# Shaping a helical minibinder against a HicB family antitoxin

The target was a HicB family antitoxin, or possibly one domain of it, from a type II toxin-antitoxin system of a Dehalococcoidia bacterium. Its site combined a glutamate-rich helix, partly hydrophobic along one face, with neighboring loops. The structures here were modeled, so every effect on binding is a prediction and none was measured.

Target sequence: MKTTMQKFTVILFPDEDGYTVMVPHYPEVTTWGQTPEEAFEMAQECLELVLEVHAETHRDQVLPGMDASHVVVGTIEAEVPDVLLNDVREHEAERERQKPEMERLKKLRQKEREREAMAVMAEGDC

Starting binder, 66 residues: SLRELFRRLMAAAEESRLVRRQLEGNYEYLLRNGGSDEERNERYLRLIFERSTRLWERRRRRRRAR

Predicted starting complex, target first:
């Protein structure tokens, strides 16, 4: 199949497990990576497979060859009900009280990842 | 049906987070945008599963080779 390179905007959302990927023009691309570099690699690979499936199934949702300026990003102000802000403060306070146990669990997961790496070749670009 | 296919493919994806996320995102896409051609939608979802599985296997091999 002949191909032409096109640029797509990719947005990364940090979370507890790494970075969740969003491709604005292809919301069906749902992937993630532990580092920004891995997340961008996953975005490229998953988007390419989605586009190939679009072509094979005769989907007509191919974006016009858009450049990165097709997405506008900004900020807004909005009123937030105080009940929601109180819930956030309670969740943050609970996480701080549980932080010592979470650090212990984090160390245990690190040991598990090290054992997995010993059993399987370690990934270079996490 | 598309829903039954989705459930079967999610079960086949087992512990692969990559494959599960790709199935979920594309199933939701088909519910919003897939139209009424169920055979075409099911073919789409099978292809997503197959290619995501191959991607996951290639990444596993790269980790083992390093």
């Amino acid at each position: 199949m002949k191909t032409t390179m096109q640029k797509f905007t990719v947005i990364l959302f940090p979370d507890e497990d790494g970075y969740t990927v969003m491709v604005p023009h292809y919301p069906e691309v749902t992937t993630w990576g532990q580092t920004p570099e891995e997340a961008f690699e996953m975005a490229q690979e998953c988007l390419e497979l989605v586009l190939e499936v679009h072509a094979e199934t005769h989907r007509d949702q191919v974006l016009p060859g858009m450049d990165a300026s097709h997405v506008v990003v900004g900020t807004i102000e909005a009123e937030v009900p105080d009940v929601l802000l109180n819930d956030v403060r309670e969740h943050e306070a609970e996480r701080e009280r549980q932080k010592p146990e979470m650090e212990r669990l984090k160390k245990l997961r690190q040991k598990e990842r090290e054992r997995e790496a010993m059993a399987v070749m370690a990934e270079g670009d996490c | 049906s598309l829903r039954e296919l989705f459930r079967r493919l999610m079960a086949a994806a087992e512990e692969s987070r990559l494959v599960r996320r790709q199935l979920e995102g594309n199933y939701e896409y088909l519910l919003r945008n897939g139209g009424s051609d169920e055979e075409r939608n099911e073919r789409y979802l099978r292809l997503i599963f197959e290619r995501s599985t191959r991607l996951w296997e290639r990444r596993r091999r790269r980790r083992r080779a390093r």

The binder's helix 2 lay across target E28, T30, W32, M42 and C46, while its helix 3 followed the target helix from E38 to T57. Edits always refer to the binder, and each candidate was compared with the baseline, the best design up to that point.

## Helix 2 and the binder's tail

With L30A+R63T+A65M, predicted binding was greatly weakened, and the candidate could not be placed reliably on the target. Binder L30 had only grazed target R59, and binder R63 and A65 had no persistent partners, so the contacts did not explain the loss.

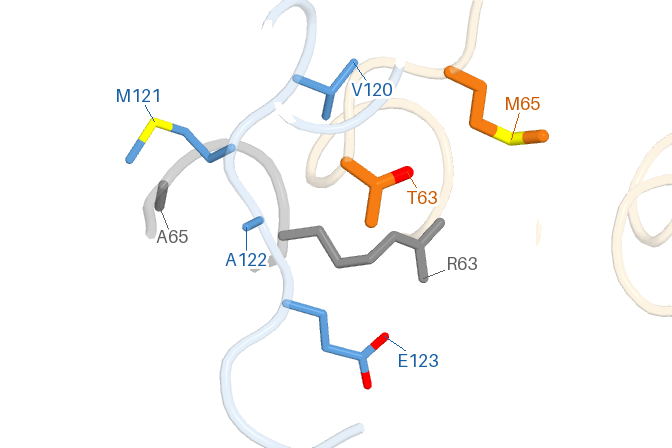
R63T and A65M, overlaid on the baseline pose near target V120, M121, A122 and E123, with old side chains gray, new ones orange and target residues blue. Dashes in these pictures mark polar contacts in a single prediction; the description keeps to bonds found in a majority of the models.

G25A+Y29W would probably compromise binding, and it too gave no dependable pose. Binder G25 had skimmed target E28 and T30, while binder Y29 rested against target E28 and H54. Both edits added bulk, which may have been hard to accommodate there.

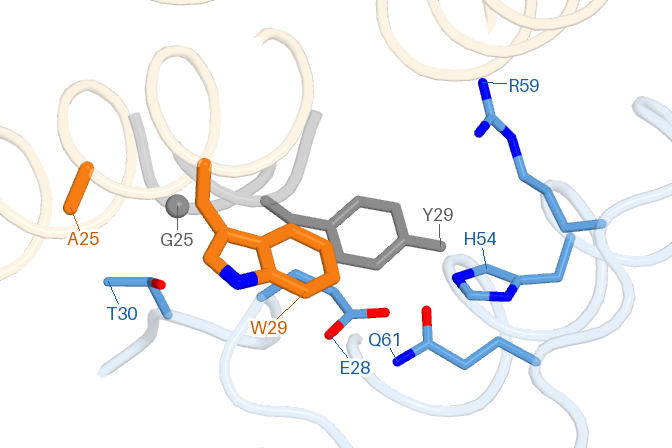
Y29W and G25A, overlaid on the baseline pose near target E28, T30 and H54.

## Helix 3 opposite target V53

For L47T+R51Y, the computed verdict was strongly unfavorable, with no settled pose. Binder L47 had covered target V53, and binder R51 had lain along target L49 and formed salt bridges with E52 and E56. Threonine offers less hydrophobic surface and tyrosine no positive charge, so either could have hurt.

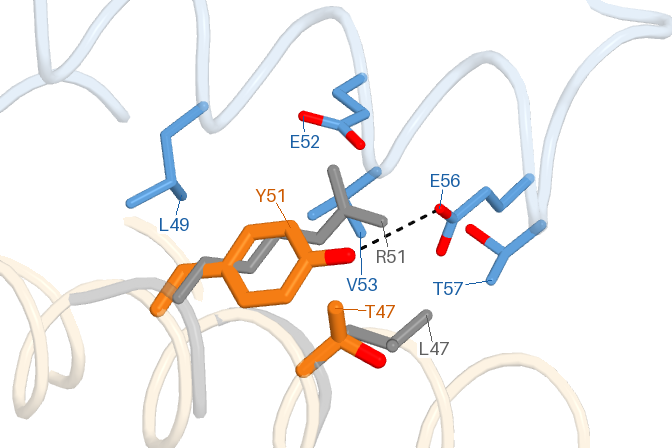
R51Y and L47T beside target L49, E52, V53 and E56.

The L47H+R64S candidate was predicted to bind far worse and had no reliable placement. Binder R64 had no steady partner, so I suspect the polar histidine, a poor substitute for leucine against target V53.

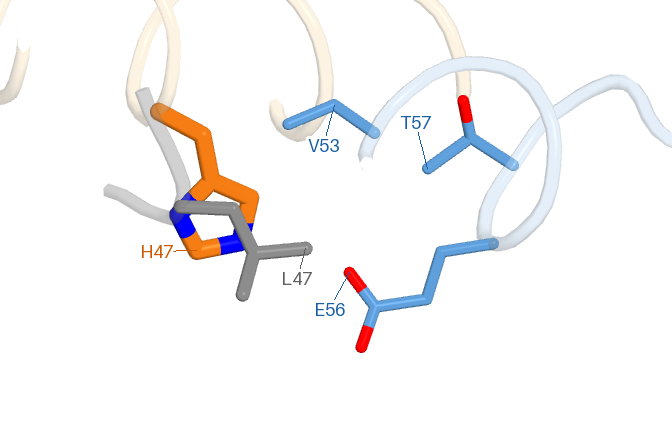
L47H beside target V53, E56 and T57.

L47P+A65K sharply weakened modeled binding and left the pose uncertain. Proline lacks the backbone NH that a helix needs, so it may have distorted helix 3 where it met target V53.

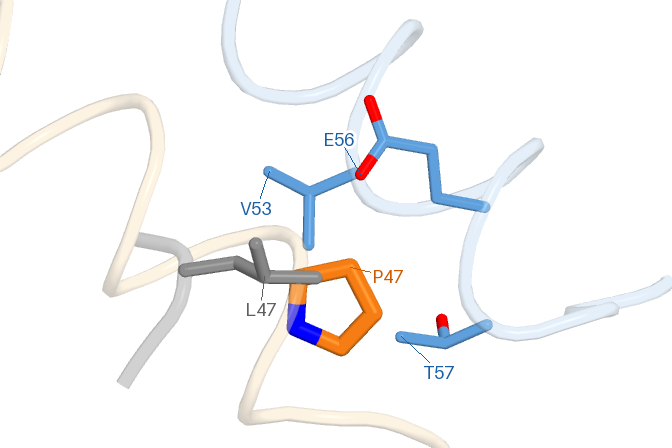
L47P, overlaid on the baseline pose near target V53, E56 and T57.

L47P+R66N would probably compromise binding just as badly, again with no trustworthy pose. Neither binder A65 nor R66 had touched the target consistently, making the shared proline the likely cause in both candidates.

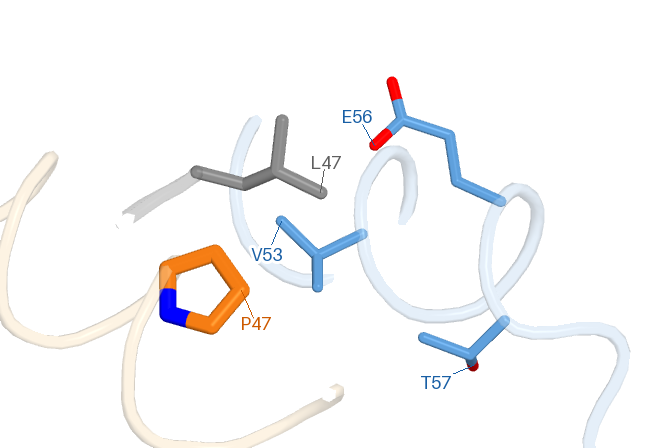
L47P beside target V53, E56 and T57.

The predicted verdict on Y44D+L55K+R62H was unfavorable, and the pose was unresolved. Binder Y44 had contacted target V53, H54, T57 and R59, with a hydrogen bond to H54. Binder L55 had leaned on target E45, with which binder R62 formed a salt bridge. Trading a ring for a short carboxylate beside a valine seemed costly, but all these contacts were disturbed at once.

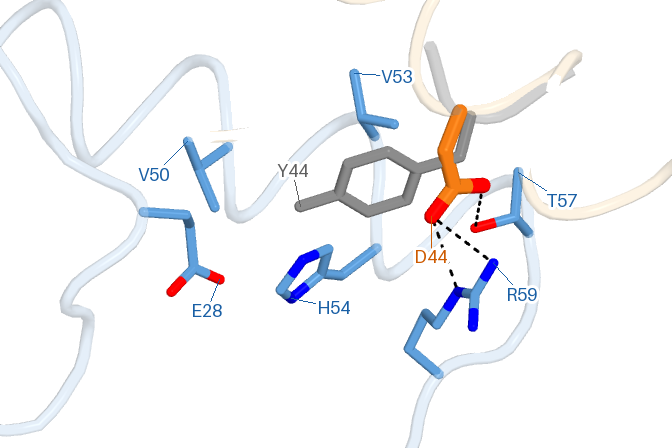
Y44D among target V53, H54, T57 and R59.

The Y44H+I48V+R51K candidate was predicted to bind far better and became the baseline. Binder H44 kept contact with target V53 and R59, gave up H54 and T57, and moved its hydrogen bond to R59. Binder V48 retained target V53 but lost V50. Binder K51 preserved the salt bridges and the L49 contact while also lying against target E52 and V53, and binder Y29 now reached target R59. Smaller side chains of related chemistry may have let the helix seat better, though no edit could be credited alone.

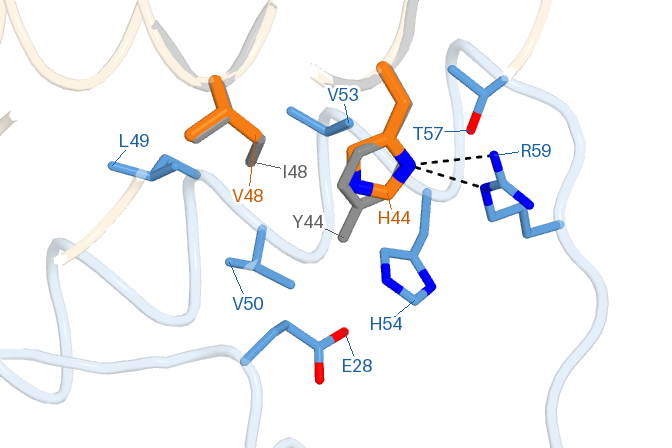
Y44H and I48V near target V50, V53, H54 and R59.

## Packing along both helices

With L18I+K51E, predicted binding fell steeply and no clear pose emerged. Glutamate at binder position 51 would be expected to repel target E52 and E56, the lysine's former partners. The differently branched isoleucine may also have upset binder L18's fit against target M42.

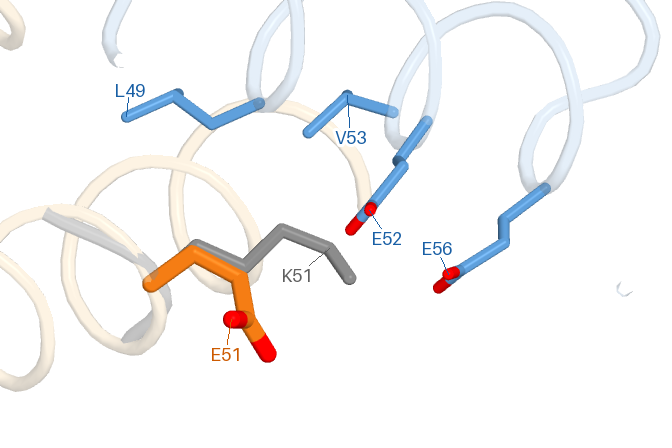
K51E, overlaid on the baseline pose near target L49, E52, V53 and E56.

L18H+L47Y would probably impair binding severely, and its placement was doubtful. Rigid, more polar rings replaced the leucines facing target M42 and V53, plausibly spoiling either hydrophobic contact.

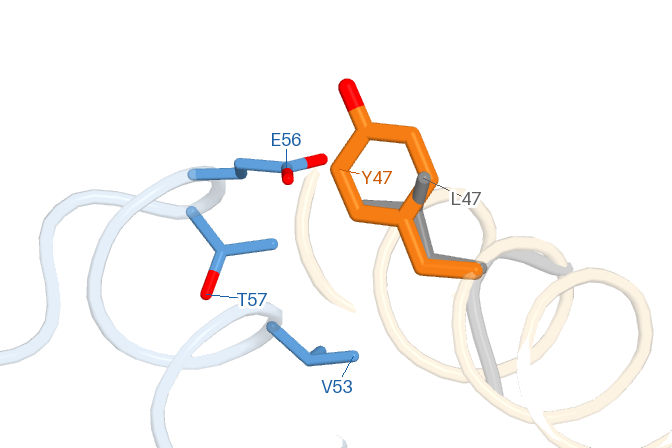
L47Y, overlaid on the baseline pose near target V53, E56 and T57.

For L47V+L55M, the computed verdict was strongly unfavorable. Binder V47 still touched target V53, and binder M55 kept target E45 and added C46. Only binder K51's close packing with target E52 disappeared, hardly enough to explain the drop. Valine's shorter reach and lower helix propensity may have contributed.

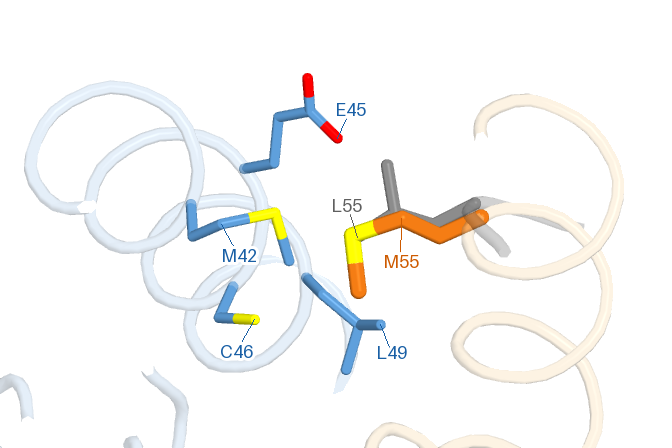
L55M beside target M42, E45, C46 and L49.

The G25A+H44Y candidate was predicted to bind far worse, in a shifted pose. The restored tyrosine contacted target E28, V53, H54, T57 and H58 and hydrogen-bonded to E28, but lost the histidine's hold on target R59. Binder A25 made no steady contact, and binder Y29 lost target H54. Either larger side chain could have displaced the binder.

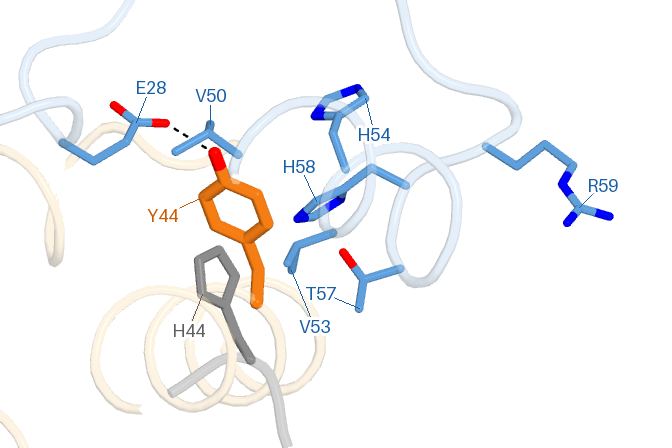
H44Y among target E28, V53, H54, T57, H58 and R59.

## Helix 2 against the target loop

R21M+R62K improved predicted binding, and both edits were carried forward. Binder R21 had lain against target T30 and W32, and methionine kept both while also reaching T31. A flexible, uncharged chain plausibly suited the threonine methyls and tryptophan ring. Binder K62 lost the arginine's salt bridge to target E45, which suggested that bridge was dispensable.

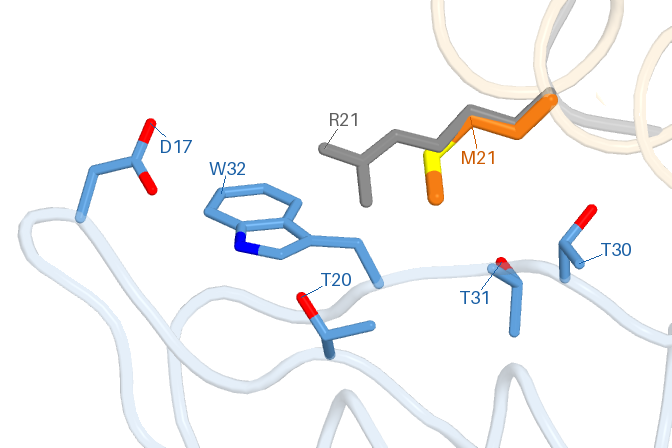
R21M beside target T30, T31 and W32.

Q22L+Y29W would probably improve binding further, and it became the baseline. Binder L22 gave up glutamine's hydrogen bond to the target T30 backbone but stayed against C46, a natural partner for a nonpolar side chain. Binder W29 kept target E28, H54 and R59 and added a hydrogen bond to E28. Since Y29W had earlier lost alongside G25A, the alanine now looked the likelier culprit, although the background had also changed.

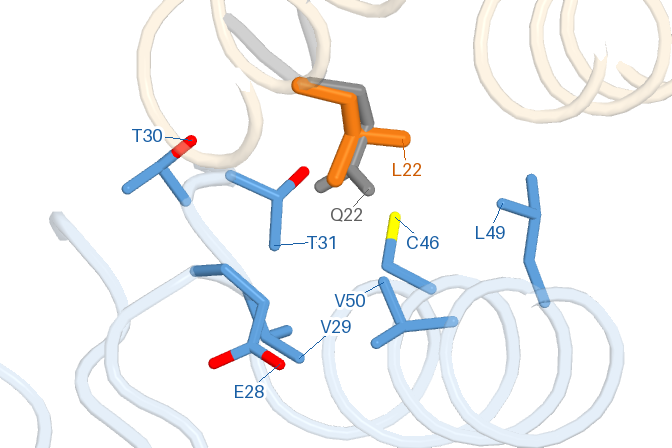
Q22L near target T30, C46, L49 and V50.

## The charged margins

The predicted verdict on W29L+K51Y+R59F was strongly unfavorable. Binder L29 touched only target E28, without the hydrogen bond. Binder Y51 lay along target L49, E52, V53 and E56 and hydrogen-bonded to E56, but the salt bridges were gone. Binder F59 contacted target E38 and M42 while forfeiting the arginine's bridges to E38, E41 and E45. Binder R58 picked up target E45, apparently too little compensation.

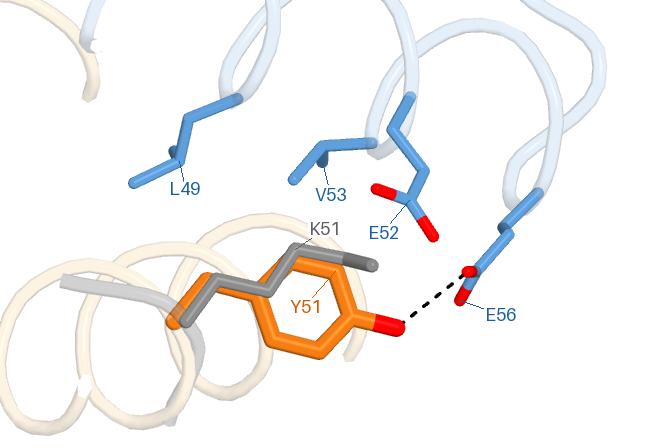
K51Y beside target L49, E52, V53 and E56.

The L22A+R59F candidate was predicted to bind worse. Binder A22 no longer reached target C46 and merely brushed T30, and binder N26 lost its hydrogen bond to the target E28 backbone. Binder F59 again shed the salt bridges, though binder R58 and K62 paired with target E45 and E41, respectively. Lost packing and lost charge could both have mattered.

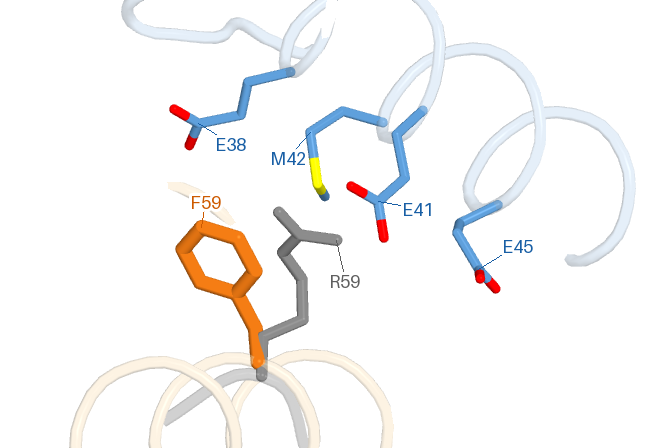
R59F beside target E38, E41, M42 and E45.

With W29Q+R40D, modeled binding weakened. Binder Q29 touched only target E28, losing the tryptophan's hydrogen bond and its reach to H54 and R59. Binder D40 removed a like-charge pairing with target R59 and hydrogen-bonded to it through the backbone. However, the arginine's packing against target T57 and R59 and its hydrogen bond to the H58 backbone vanished. Those losses seemingly outweighed both the charge relief and binder K51's regained packing with target E52.

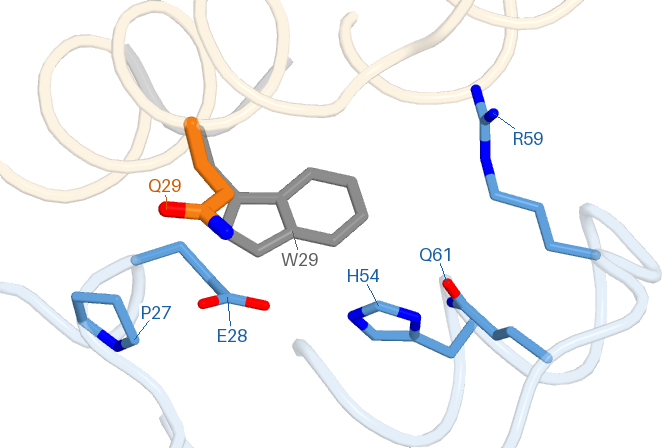
W29Q near target E28, H54 and R59.

## What the target asked of a binder

The best design carried R21M+Q22L+Y29W+Y44H+I48V+R51K+R62K. It was predicted to bind far better than the start, with a confidently modeled interface.

Final binder: SLRELFRRLMAAAEESRLVRMLLEGNYEWLLRNGGSDEERNERHLRLVFEKSTRLWERRRRKRRAR

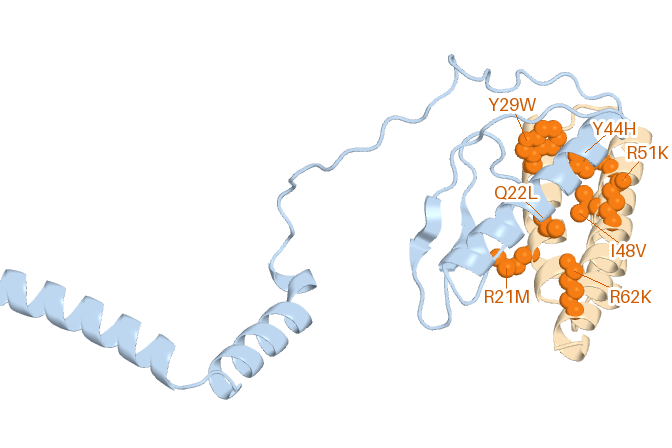
The whole final complex, with the target pale blue, the binder pale orange and side chains that differ from the start as orange spheres.

Because edits always came in groups, preferences at single positions remained inferences. On binder helix 2, the predictions favored nonpolar side chains: L18 against target M42, M21 across target T30, T31 and W32, and L22 against target C46. They also favored a large aromatic, W29, spanning target E28, H54 and R59.

On binder helix 3, they favored L47 and the compact V48 against target V53, with H44 hydrogen-bonding to target R59 and R40 lying alongside that same arginine. Long, positively charged side chains suited the acidic patches: binder K51 for target E52 and E56, and binder R59 for target E38, E41 and E45.

The predictions argued against replacing binder L47, enlarging G25, removing the aromatic ring at 29, shortening 22 to alanine, or giving up the positive charge at 51 or 59. Overall, they favored a snug hydrophobic center flanked by positive charges within reach of the target's glutamates.